Side-chain changes in an antibody Fv against an SCP2 domain

The target is an SCP2 sterol-binding domain-containing protein from Marivivens, possibly one domain of a larger chain. Its site is a largely helical surface where nonpolar side chains adjoin a polar loop.

Target sequence: MTFEDNVAIIRKGTERASLSDTLKFDCGDDGCIVLGPEGVATADAPADCTIRISTDNLSKLLHGKLNPMTGVMMGKLKVSGNPAVAMKLGQLISQSL

Starting Fv: VH: EVQLVESGGGLVQPGGSLRLSCAASGFSIFRTEMHWVRQAPGKGLEWVASINTYFLTKSYADSVKGRFTISADTSKNTAYLQMNSLRAEDTAVYYCARGEAVRGPGGYGIIVFAYWGQGTLVTVSS VL: DIQMTQSPSSLSASVGDRVTITCRASQSIGNGLAWYQQKPGKAPKLLIYSGDKLHSGVPSRFSGSRSGTDFTLTISSLQPEDFATYYCQQGDSDENIFTFGQGTKVEIK

Modelled complex:
Amino acid sequence: MTFEDNVAIIRKGTERASLSDTLKFDCGDDGCIVLGPEGVATADAPADCTIRISTDNLSKLLHGKLNPMTGVMMGKLKVSGNPAVAMKLGQLISQSL
Amino acid sequence: EVQLVESGGGLVQPGGSLRLSCAASGFSIFRTEMHWVRQAPGKGLEWVASINTYFLTKSYADSVKGRFTISADTSKNTAYLQMNSLRAEDTAVYYCARGEAVRGPGGYGIIVFAYWGQGTLVTVSS
Amino acid sequence: DIQMTQSPSSLSASVGDRVTITCRASQSIGNGLAWYQQKPGKAPKLLIYSGDKLHSGVPSRFSGSRSGTDFTLTISSLQPEDFATYYCQQGDSDENIFTFGQGTKVEIK
């Protein structure tokens, strides 16, 4: 899965709702995905919650193939900021998939 | 004390639907992982589904994909299993369990089930 | 998917015997295996995690070991309360799918 494939999944998963908080996926050299009240953008901007994750691991997470608890334990993702923001997003994406 | 209590089991005809509940006490299901594991009469354990409330990640066994939906309501401290298009093969005791992430030597992580409910029986029969 | 092949499917033993149960993973899982005990009409009880770590409150007569993809649960001196069915379990964190072995029933001889 490409970085652009992940952006498309996130856009589809959030198209029916708006967020009051901001969430960032920081995929390192591949770029950043920021979700918030203004929709989805591919810019590195501050967010209320940041998930540092590789492009491949983000794809697995979005498809339910990466376990978040062992993923954090094994360093496959790192969560900073307000983790309740991540839960709200996961609920929206889960409904669309 | 951590407790999990399943409810909602019963007798249902093939093609029918049933909703199971797993009420948790002694901990919050917020930022945990809840699982359903079933056991057909006289048979072994079969994992069915999971939901992680940290990122609301869901996973299903192939045998139930498209028919079962796991969910959680953190305000009620309860996980659910919606079972549709039930088949005779779905007859089992359904346990809920809390998943725990543990780390082994060499950095491998695994989910284990240290806390289980008593189970609720689902019978799918004409 | 990773299959867990457990052997034997059943065994008969006497109090005081050394009992060995094996579980083979169809591919490498590192130490990512747990063992459970289940008595009739009861939920499973965690015994061993991470291949060889005893869960809290589990008697030291229980032990786990690994050789490659082969995992072993050993009961060094079988006690009356150990007559039960034993299951191995793995969780593939890269696939977020969990599988159990088919079980080993330990019966009184």

All structures and binding outcomes here are predictions, and none has been tested by experiment. Antibody residues are marked heavy or light and numbered sequentially along each chain; unmarked residues belong to the target. Each variant is compared with the incumbent, the best design so far.

1. Heavy K58L changes a CDR-H2 lysine with no steady target contact, and heavy I111Y changes a CDR-H3 isoleucine lying against Asn67, Met69 and Thr70. The pair is predicted to be very harmful and is dropped. No reliable binding arrangement emerges. Tyrosine may be too bulky here, although the lysine change could also contribute.

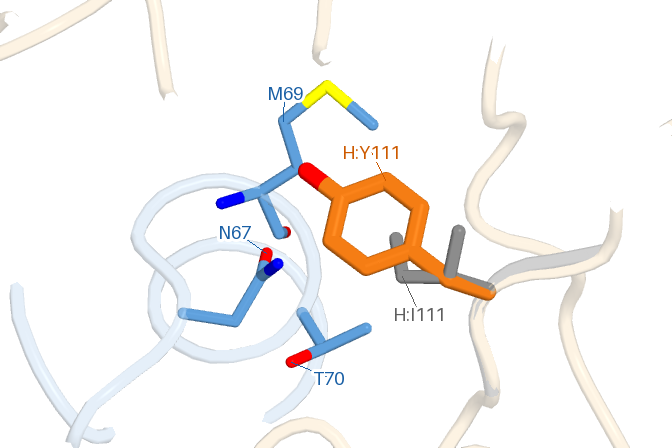
Heavy I111Y is overlaid on the incumbent's pose near Asn67, Met69 and Thr70, with the old side chain gray, the new one orange and the target blue. Only one of the repeated predictions is pictured each time, with dashes for its possible hydrogen bonds; the text counts only contacts that most of the models share.

2. Heavy N52Y, F55L and T57Y all fall in CDR-H2. The asparagine touches Pro68, the phenylalanine meets Ile51, Pro68, Ala86 and Leu89, and the threonine only grazes Pro68. The predicted effect is positive, and this variant becomes the incumbent. Heavy Tyr52 covers Pro68 and Met69. Heavy Leu55 contacts Pro68, Val79, Ala86 and Leu89 and forms a backbone hydrogen bond with Gly90. Heavy Tyr57 reaches Leu61, Pro68 and Ile93 and hydrogen-bonds to the backbone of Leu61, Gly64 and Leu66. Wider nonpolar coverage with polar anchoring probably outweighs the contacts lost by heavy Phe30 and Arg31, though no single change can be credited.

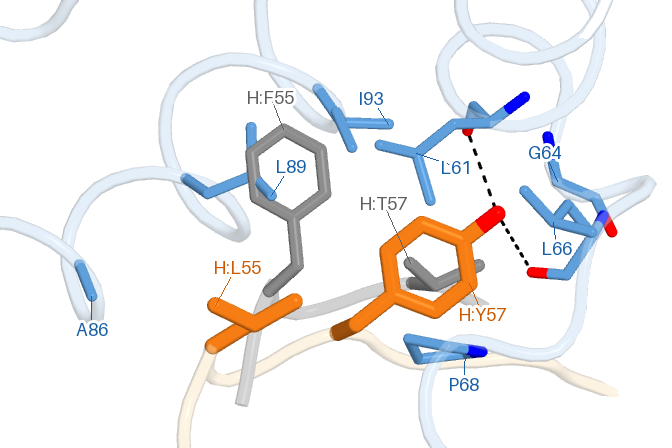
Heavy F55L and T57Y are shown with Leu61, Gly64, Leu66, Pro68, Ala86, Leu89 and Ile93.

3. Heavy E100P replaces a CDR-H3 glutamate at the edge of Met69. Light N96M replaces a CDR-L3 asparagine that rests against Leu66 and hydrogen-bonds to Asn67. The predicted effect is strongly negative, so the incumbent stays. The variant has no dependable modelled pose. Methionine cannot reproduce the amide's hydrogen bonding, and proline may distort the heavy loop.

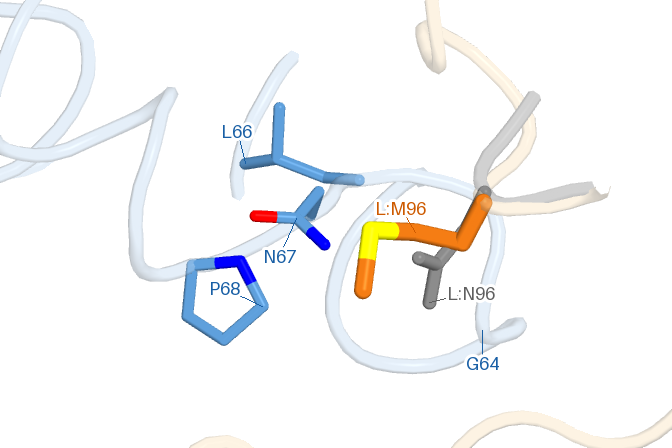
Light N96M is overlaid on the incumbent's pose beside Gly64, Leu66, Asn67 and Pro68.

4. In CDR-H3, heavy G109A adds a methyl group where glycine skims Thr70, Met73 and Met74, while heavy I111V shortens a side chain touching Asn67 and Thr70. Together they are predicted to be helpful, and both are carried forward. Heavy Ala109 settles against Thr70 and Met74, and heavy Val111 against Met69. Small nonpolar groups seem to fit this methionine-rich helix closely.

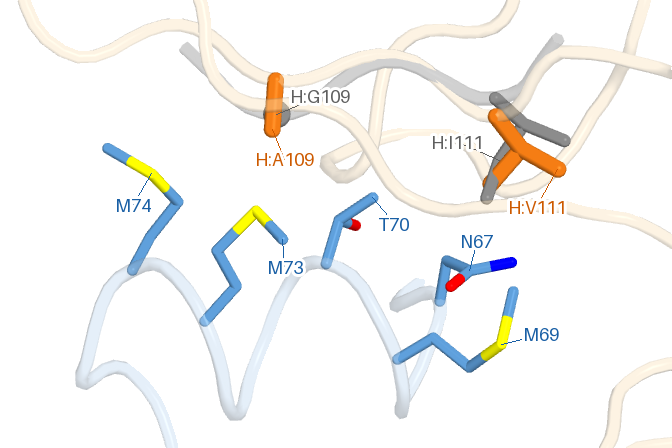
Heavy I111V and G109A are shown with Asn67, Met69, Thr70, Met73 and Met74.

5. Heavy Y52F removes the hydroxyl from the ring over Pro68 and Met69. Light E95Y changes a CDR-L3 glutamate whose backbone hydrogen-bonds to Lys65. This combination is predicted to be harmful and is not kept. Heavy Phe52 retains its contacts, but light Tyr95 only brushes Gly64 and Lys65, and heavy Tyr54 and Leu55 lose some packing. A shift in CDR-H2 may be responsible, though which change causes it is unclear.

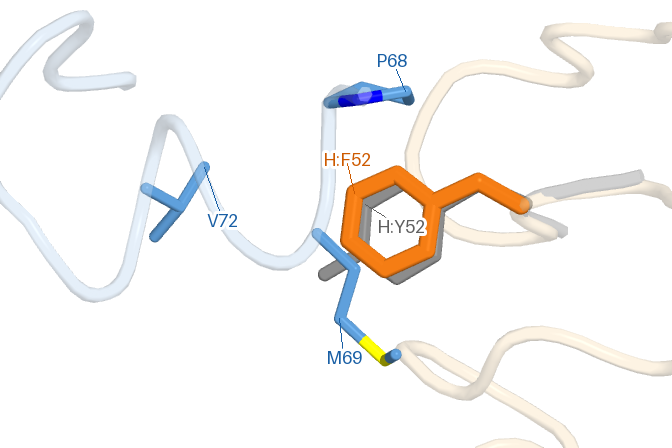
Heavy Y52F is shown with Pro68, Met69 and Val72.

6. Heavy Y54I replaces a CDR-H2 ring spanning Val79, Pro83 and Ala86, and heavy G107T changes a CDR-H3 glycine bordering Met74. Light S93G removes a CDR-L3 side chain that touches Thr70 and hydrogen-bonds to Lys76. The predicted effect is large and negative, and all three are discarded. Heavy Ile54 reaches only Pro83, heavy Thr107 adds little, and light Gly93 keeps just a backbone bond to Asn67. Heavy Leu55 also leaves Pro68, Val79 and Leu89, suggesting that isoleucine, branched near the backbone, may unsettle CDR-H2.

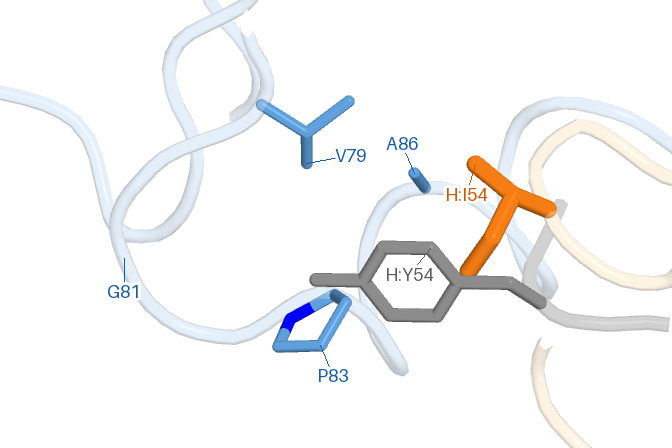
Heavy Y54I is shown with Val79, Gly81, Pro83 and Ala86.

7. Heavy G99A enlarges a CDR-H3 glycine in slight contact with Met69, while light S93G again removes the serine touching Thr70 and Lys76. These changes are predicted to be harmful, leaving the incumbent in place. Heavy Ala99 gains no real contact, light Gly93 makes only a backbone hydrogen bond to Thr70, and CDR-H2 packing thins. Both variants with light Gly93 lose the Lys76 bond, which may contribute.

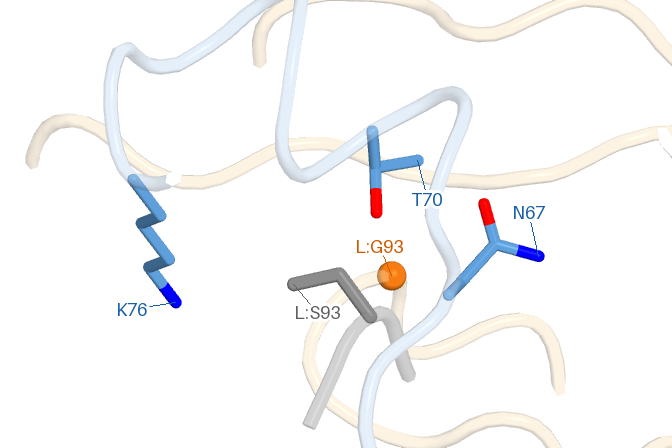
Light S93G is shown with Asn67, Thr70 and Lys76.

8. Heavy L56N puts an amide in place of a CDR-H2 leucine touching Met87. Light S93E puts an acid in place of the serine bonded to Lys76. The predicted effect is positive, making this the new incumbent. Heavy Asn56 still touches Met87, and light Glu93 gives up the serine's Asn67 and Thr70 contacts while forming a salt bridge with Lys76. Charge pairing is a plausible benefit, although the two changes are not separated.

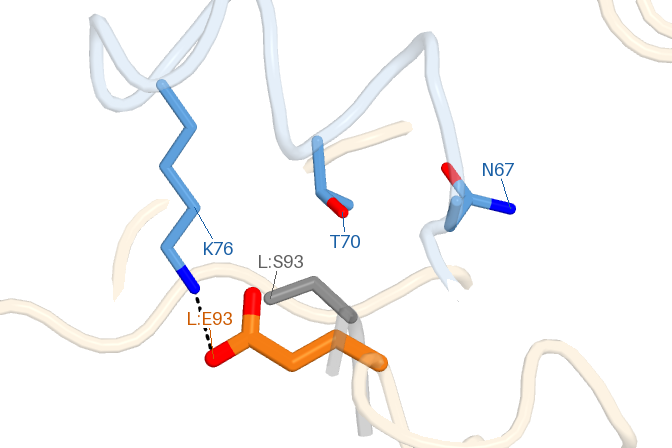
Light S93E is shown with Asn67, Thr70 and Lys76.

9. Heavy L55M replaces the leucine nestled among Pro68, Val79, Ala86 and Leu89. Heavy R103N shortens a CDR-H3 arginine that lies along Met73 and Met74 and hydrogen-bonds to the Met73 backbone. The variant is predicted to be very harmful and is set aside. Heavy Met55 keeps only Pro68 and loses the Gly90 backbone bond, while heavy Asn103 merely touches Met73. Flexible methionine may seat less well than leucine, and asparagine probably lacks the arginine's reach.

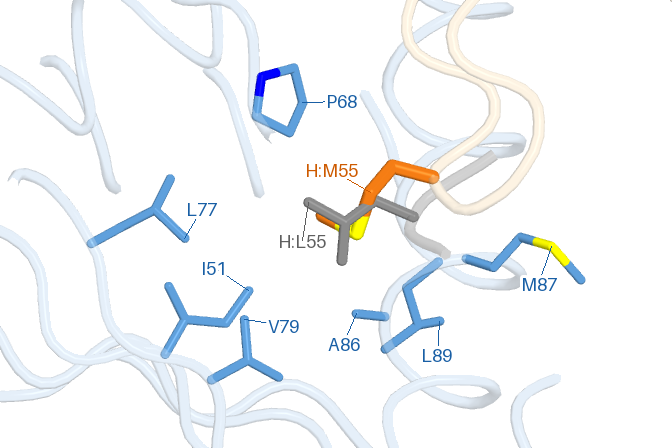
Heavy L55M is shown with Ile51, Pro68, Val79, Ala86, Met87 and Leu89.

10. Heavy E33D shortens a CDR-H1 glutamate that hydrogen-bonds to Asn67 and touches Met69. Heavy L55F restores the original ring among Pro68, Val79, Ala86 and Leu89. A strongly negative effect is predicted, and neither is retained. Both positions keep their contacts, heavy Phe55 adds Leu77, and heavy Asn56 loses Met87. These small differences do not explain the size of the decline.

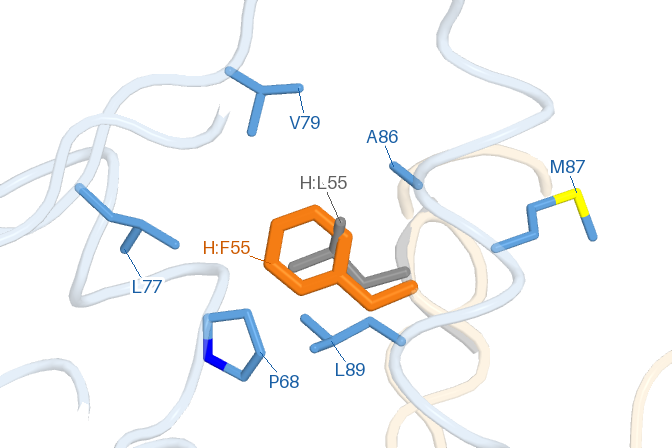
Heavy L55F is shown with Pro68, Leu77, Val79, Ala86, Met87 and Leu89.

11. Heavy E33P replaces the glutamate bonded to Asn67. Heavy Y57V removes the ring that contacts Leu61, Gly64, Pro68 and Ile93 and bonds to the Leu61 and Leu66 backbone. Light F98Y adds a hydroxyl to a CDR-L3 ring that grazes Asn67. The set is predicted to be severely harmful, and the incumbent stands. Heavy Pro33 touches only Met69, and heavy Val57 only Pro68. Light Tyr98 gains a hydrogen bond to Asn67 and light Glu95 a salt bridge with Lys65, but these apparently cannot offset the heavy-chain losses.

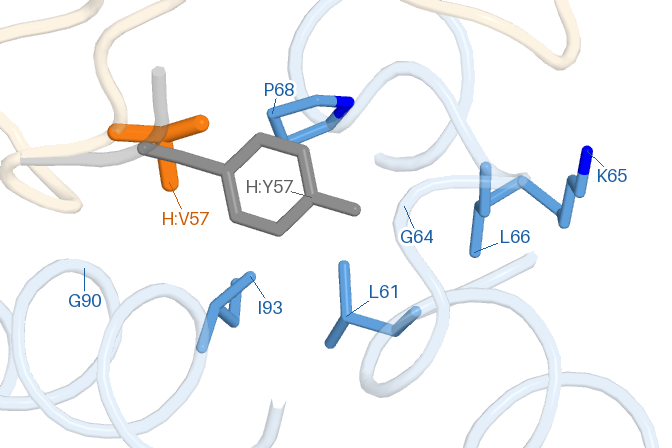
Heavy Y57V is shown with Leu61, Gly64, Lys65, Leu66, Pro68 and Ile93.

12. Heavy Y52F and Y57F remove the hydroxyls from the ring over Pro68 and Met69 and the ring bonded to the Leu61 and Leu66 backbone. Light E93D shortens the acid paired with Lys76. The predicted effect is sharply negative, so none is adopted. The salt bridge and most ring contacts survive, but heavy Phe57 lacks the tyrosine's hydrogen bonds. Heavy Tyr54 and Leu55 lose the same packing as in variant 5, which shares heavy Y52F. Both hydroxyls may therefore help position CDR-H2.

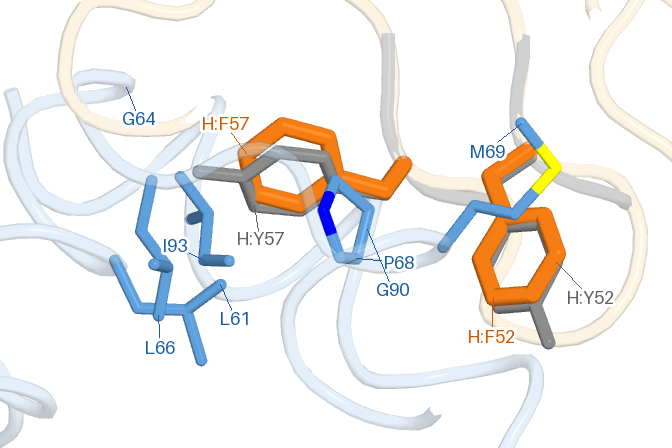
Heavy Y57F and Y52F are shown with Leu61, Gly64, Leu66, Pro68, Met69 and Ile93.

13. Heavy Y54L replaces the tyrosine that covers Val79, Pro83 and Ala86 and shares a backbone hydrogen bond with Met87. Light E95T changes the residue bonded through its backbone to Lys65. The pair is predicted to be harmless but no better, and the incumbent remains. Heavy Leu54 preserves all these contacts, unlike the earlier isoleucine, so shape may matter more here than aromaticity. Light Thr95 loses the Lys65 bond, which appears dispensable in this setting.

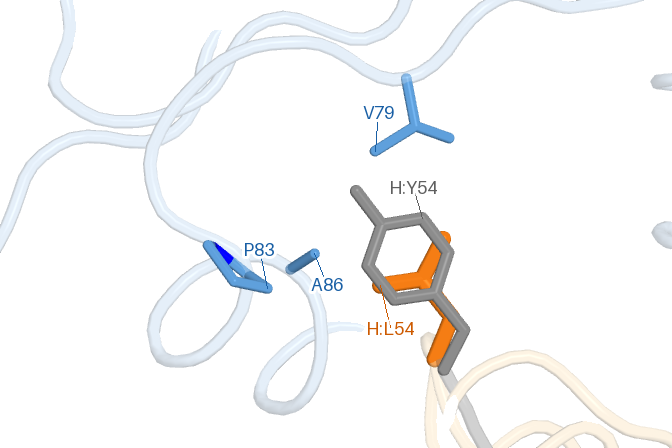
Heavy Y54L is shown with Val79, Pro83 and Ala86.

14. Heavy G99L and G107A add side chains to CDR-H3 glycines that scarcely reach Met69 and Met74, respectively. This is predicted to be highly harmful, and both are dropped. No credible bound arrangement is found. Every variant replacing either glycine has fared worse, always alongside other changes, so the loop may need their flexibility or small size.

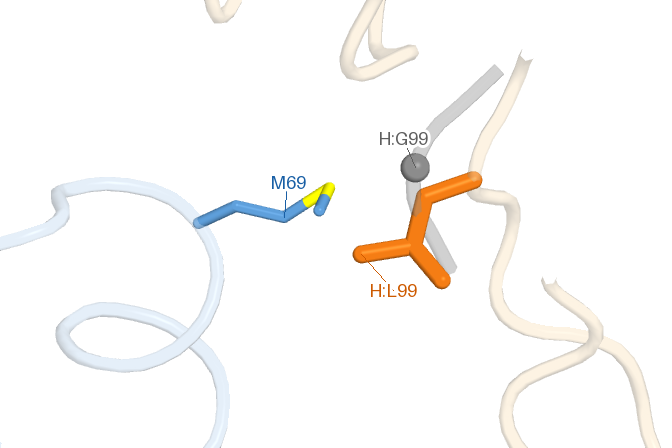
Heavy G99L is overlaid on the incumbent's pose next to Met69.

15. Heavy N56V changes the asparagine touching Met87, and light E95R reverses the charge beside Lys65. Light N96L replaces the amide that lies along Lys65 and Leu66 and bonds to Asn67. The predicted effect is strongly negative, and the incumbent is unchanged. Heavy Val56 adds contacts with Gly90 and Gln91, but light Arg95 loses the Lys65 backbone bond, and light Leu96 touches Asn67 without hydrogen bonding. As in variant 3, losing the light-chain amide may be costly, and arginine may also repel Lys65.

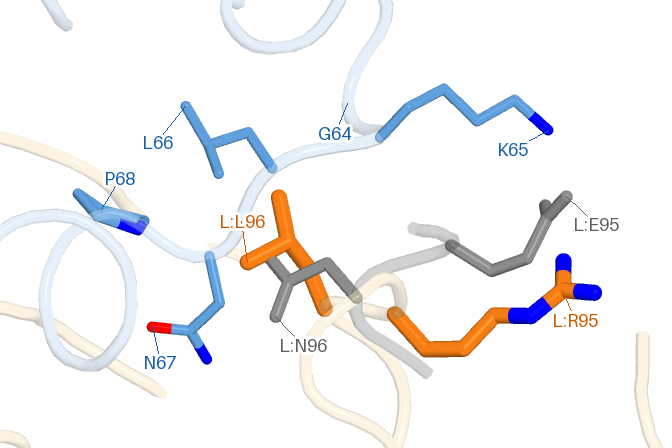
Light N96L and E95R are shown with Gly64, Lys65, Leu66, Asn67 and Pro68.

16. Heavy Y54F removes the hydroxyl from the ring over Val79, Pro83 and Ala86, and heavy V111N makes the residue against Met69 polar. Together they are predicted to be very harmful and are not kept. Heavy Phe54 retains the tyrosine's contacts, whereas heavy Asn111 trades Met69 packing for a hydrogen bond to Asn67. Light Glu95 also loses its Lys65 bond. The lost nonpolar contact is the likelier cause, though it is not isolated.

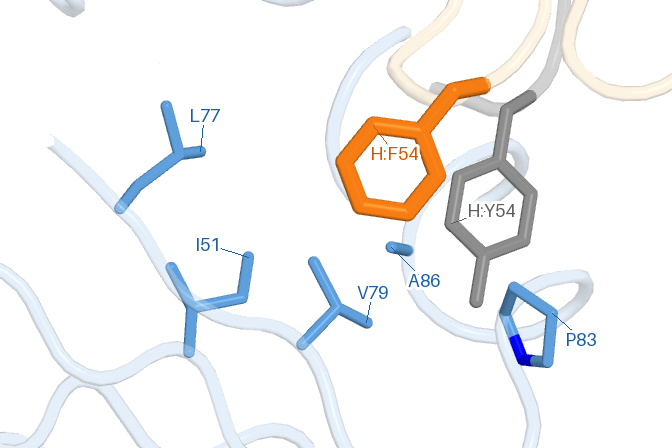
Heavy Y54F is shown with Ile51, Leu77, Val79, Pro83 and Ala86.

The best design is variant 8, which carries heavy N52Y, F55L, L56N, T57Y, G109A and I111V with light S93E. Its predicted binding is far better than that of the starting Fv, and its interface is modelled with confidence.

Final Fv: VH: EVQLVESGGGLVQPGGSLRLSCAASGFSIFRTEMHWVRQAPGKGLEWVASIYTYLNYKSYADSVKGRFTISADTSKNTAYLQMNSLRAEDTAVYYCARGEAVRGPGGYAIVVFAYWGQGTLVTVSS VL: DIQMTQSPSSLSASVGDRVTITCRASQSIGNGLAWYQQKPGKAPKLLIYSGDKLHSGVPSRFSGSRSGTDFTLTISSLQPEDFATYYCQQGDEDENIFTFGQGTKVEIK

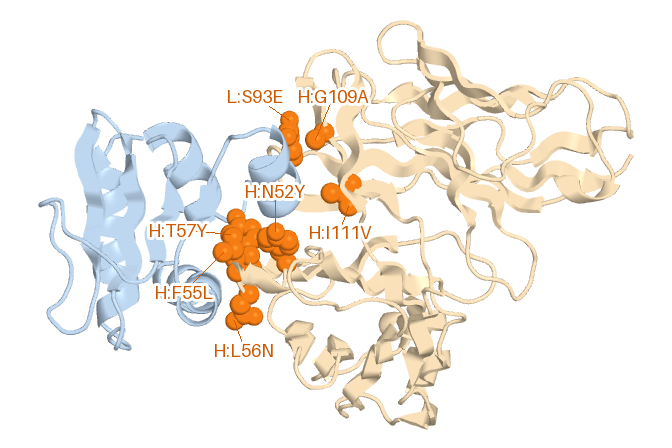
The final complex is shown with the target pale blue, the Fv pale orange and the side chains that differ from the start as orange spheres.

Although every change was tested in combination, the predictions favor a consistent pattern. CDR-H2 carries much of the interface, with tyrosine at heavy 52 over Pro68 and Met69, tyrosine or leucine at heavy 54 against Pro83, leucine at heavy 55 among Val79, Ala86 and Leu89, and tyrosine at heavy 57 bonding to the target backbone. The methionine-rich helix suits small nonpolar residues at heavy 101, 109 and 111, plus the long reach of heavy Arg103. Asn67 is best met by hydrogen bonds from heavy Glu33 and light Asn96, while light Glu93 and Asp94 pair with Lys76 and Lys60. The predictions disfavor removing the hydroxyls at heavy 52 and 57, replacing heavy Leu55, Gly99 or Gly107, placing a bulky or polar residue at heavy 111, and stripping the polar side chains from light 93 and 96.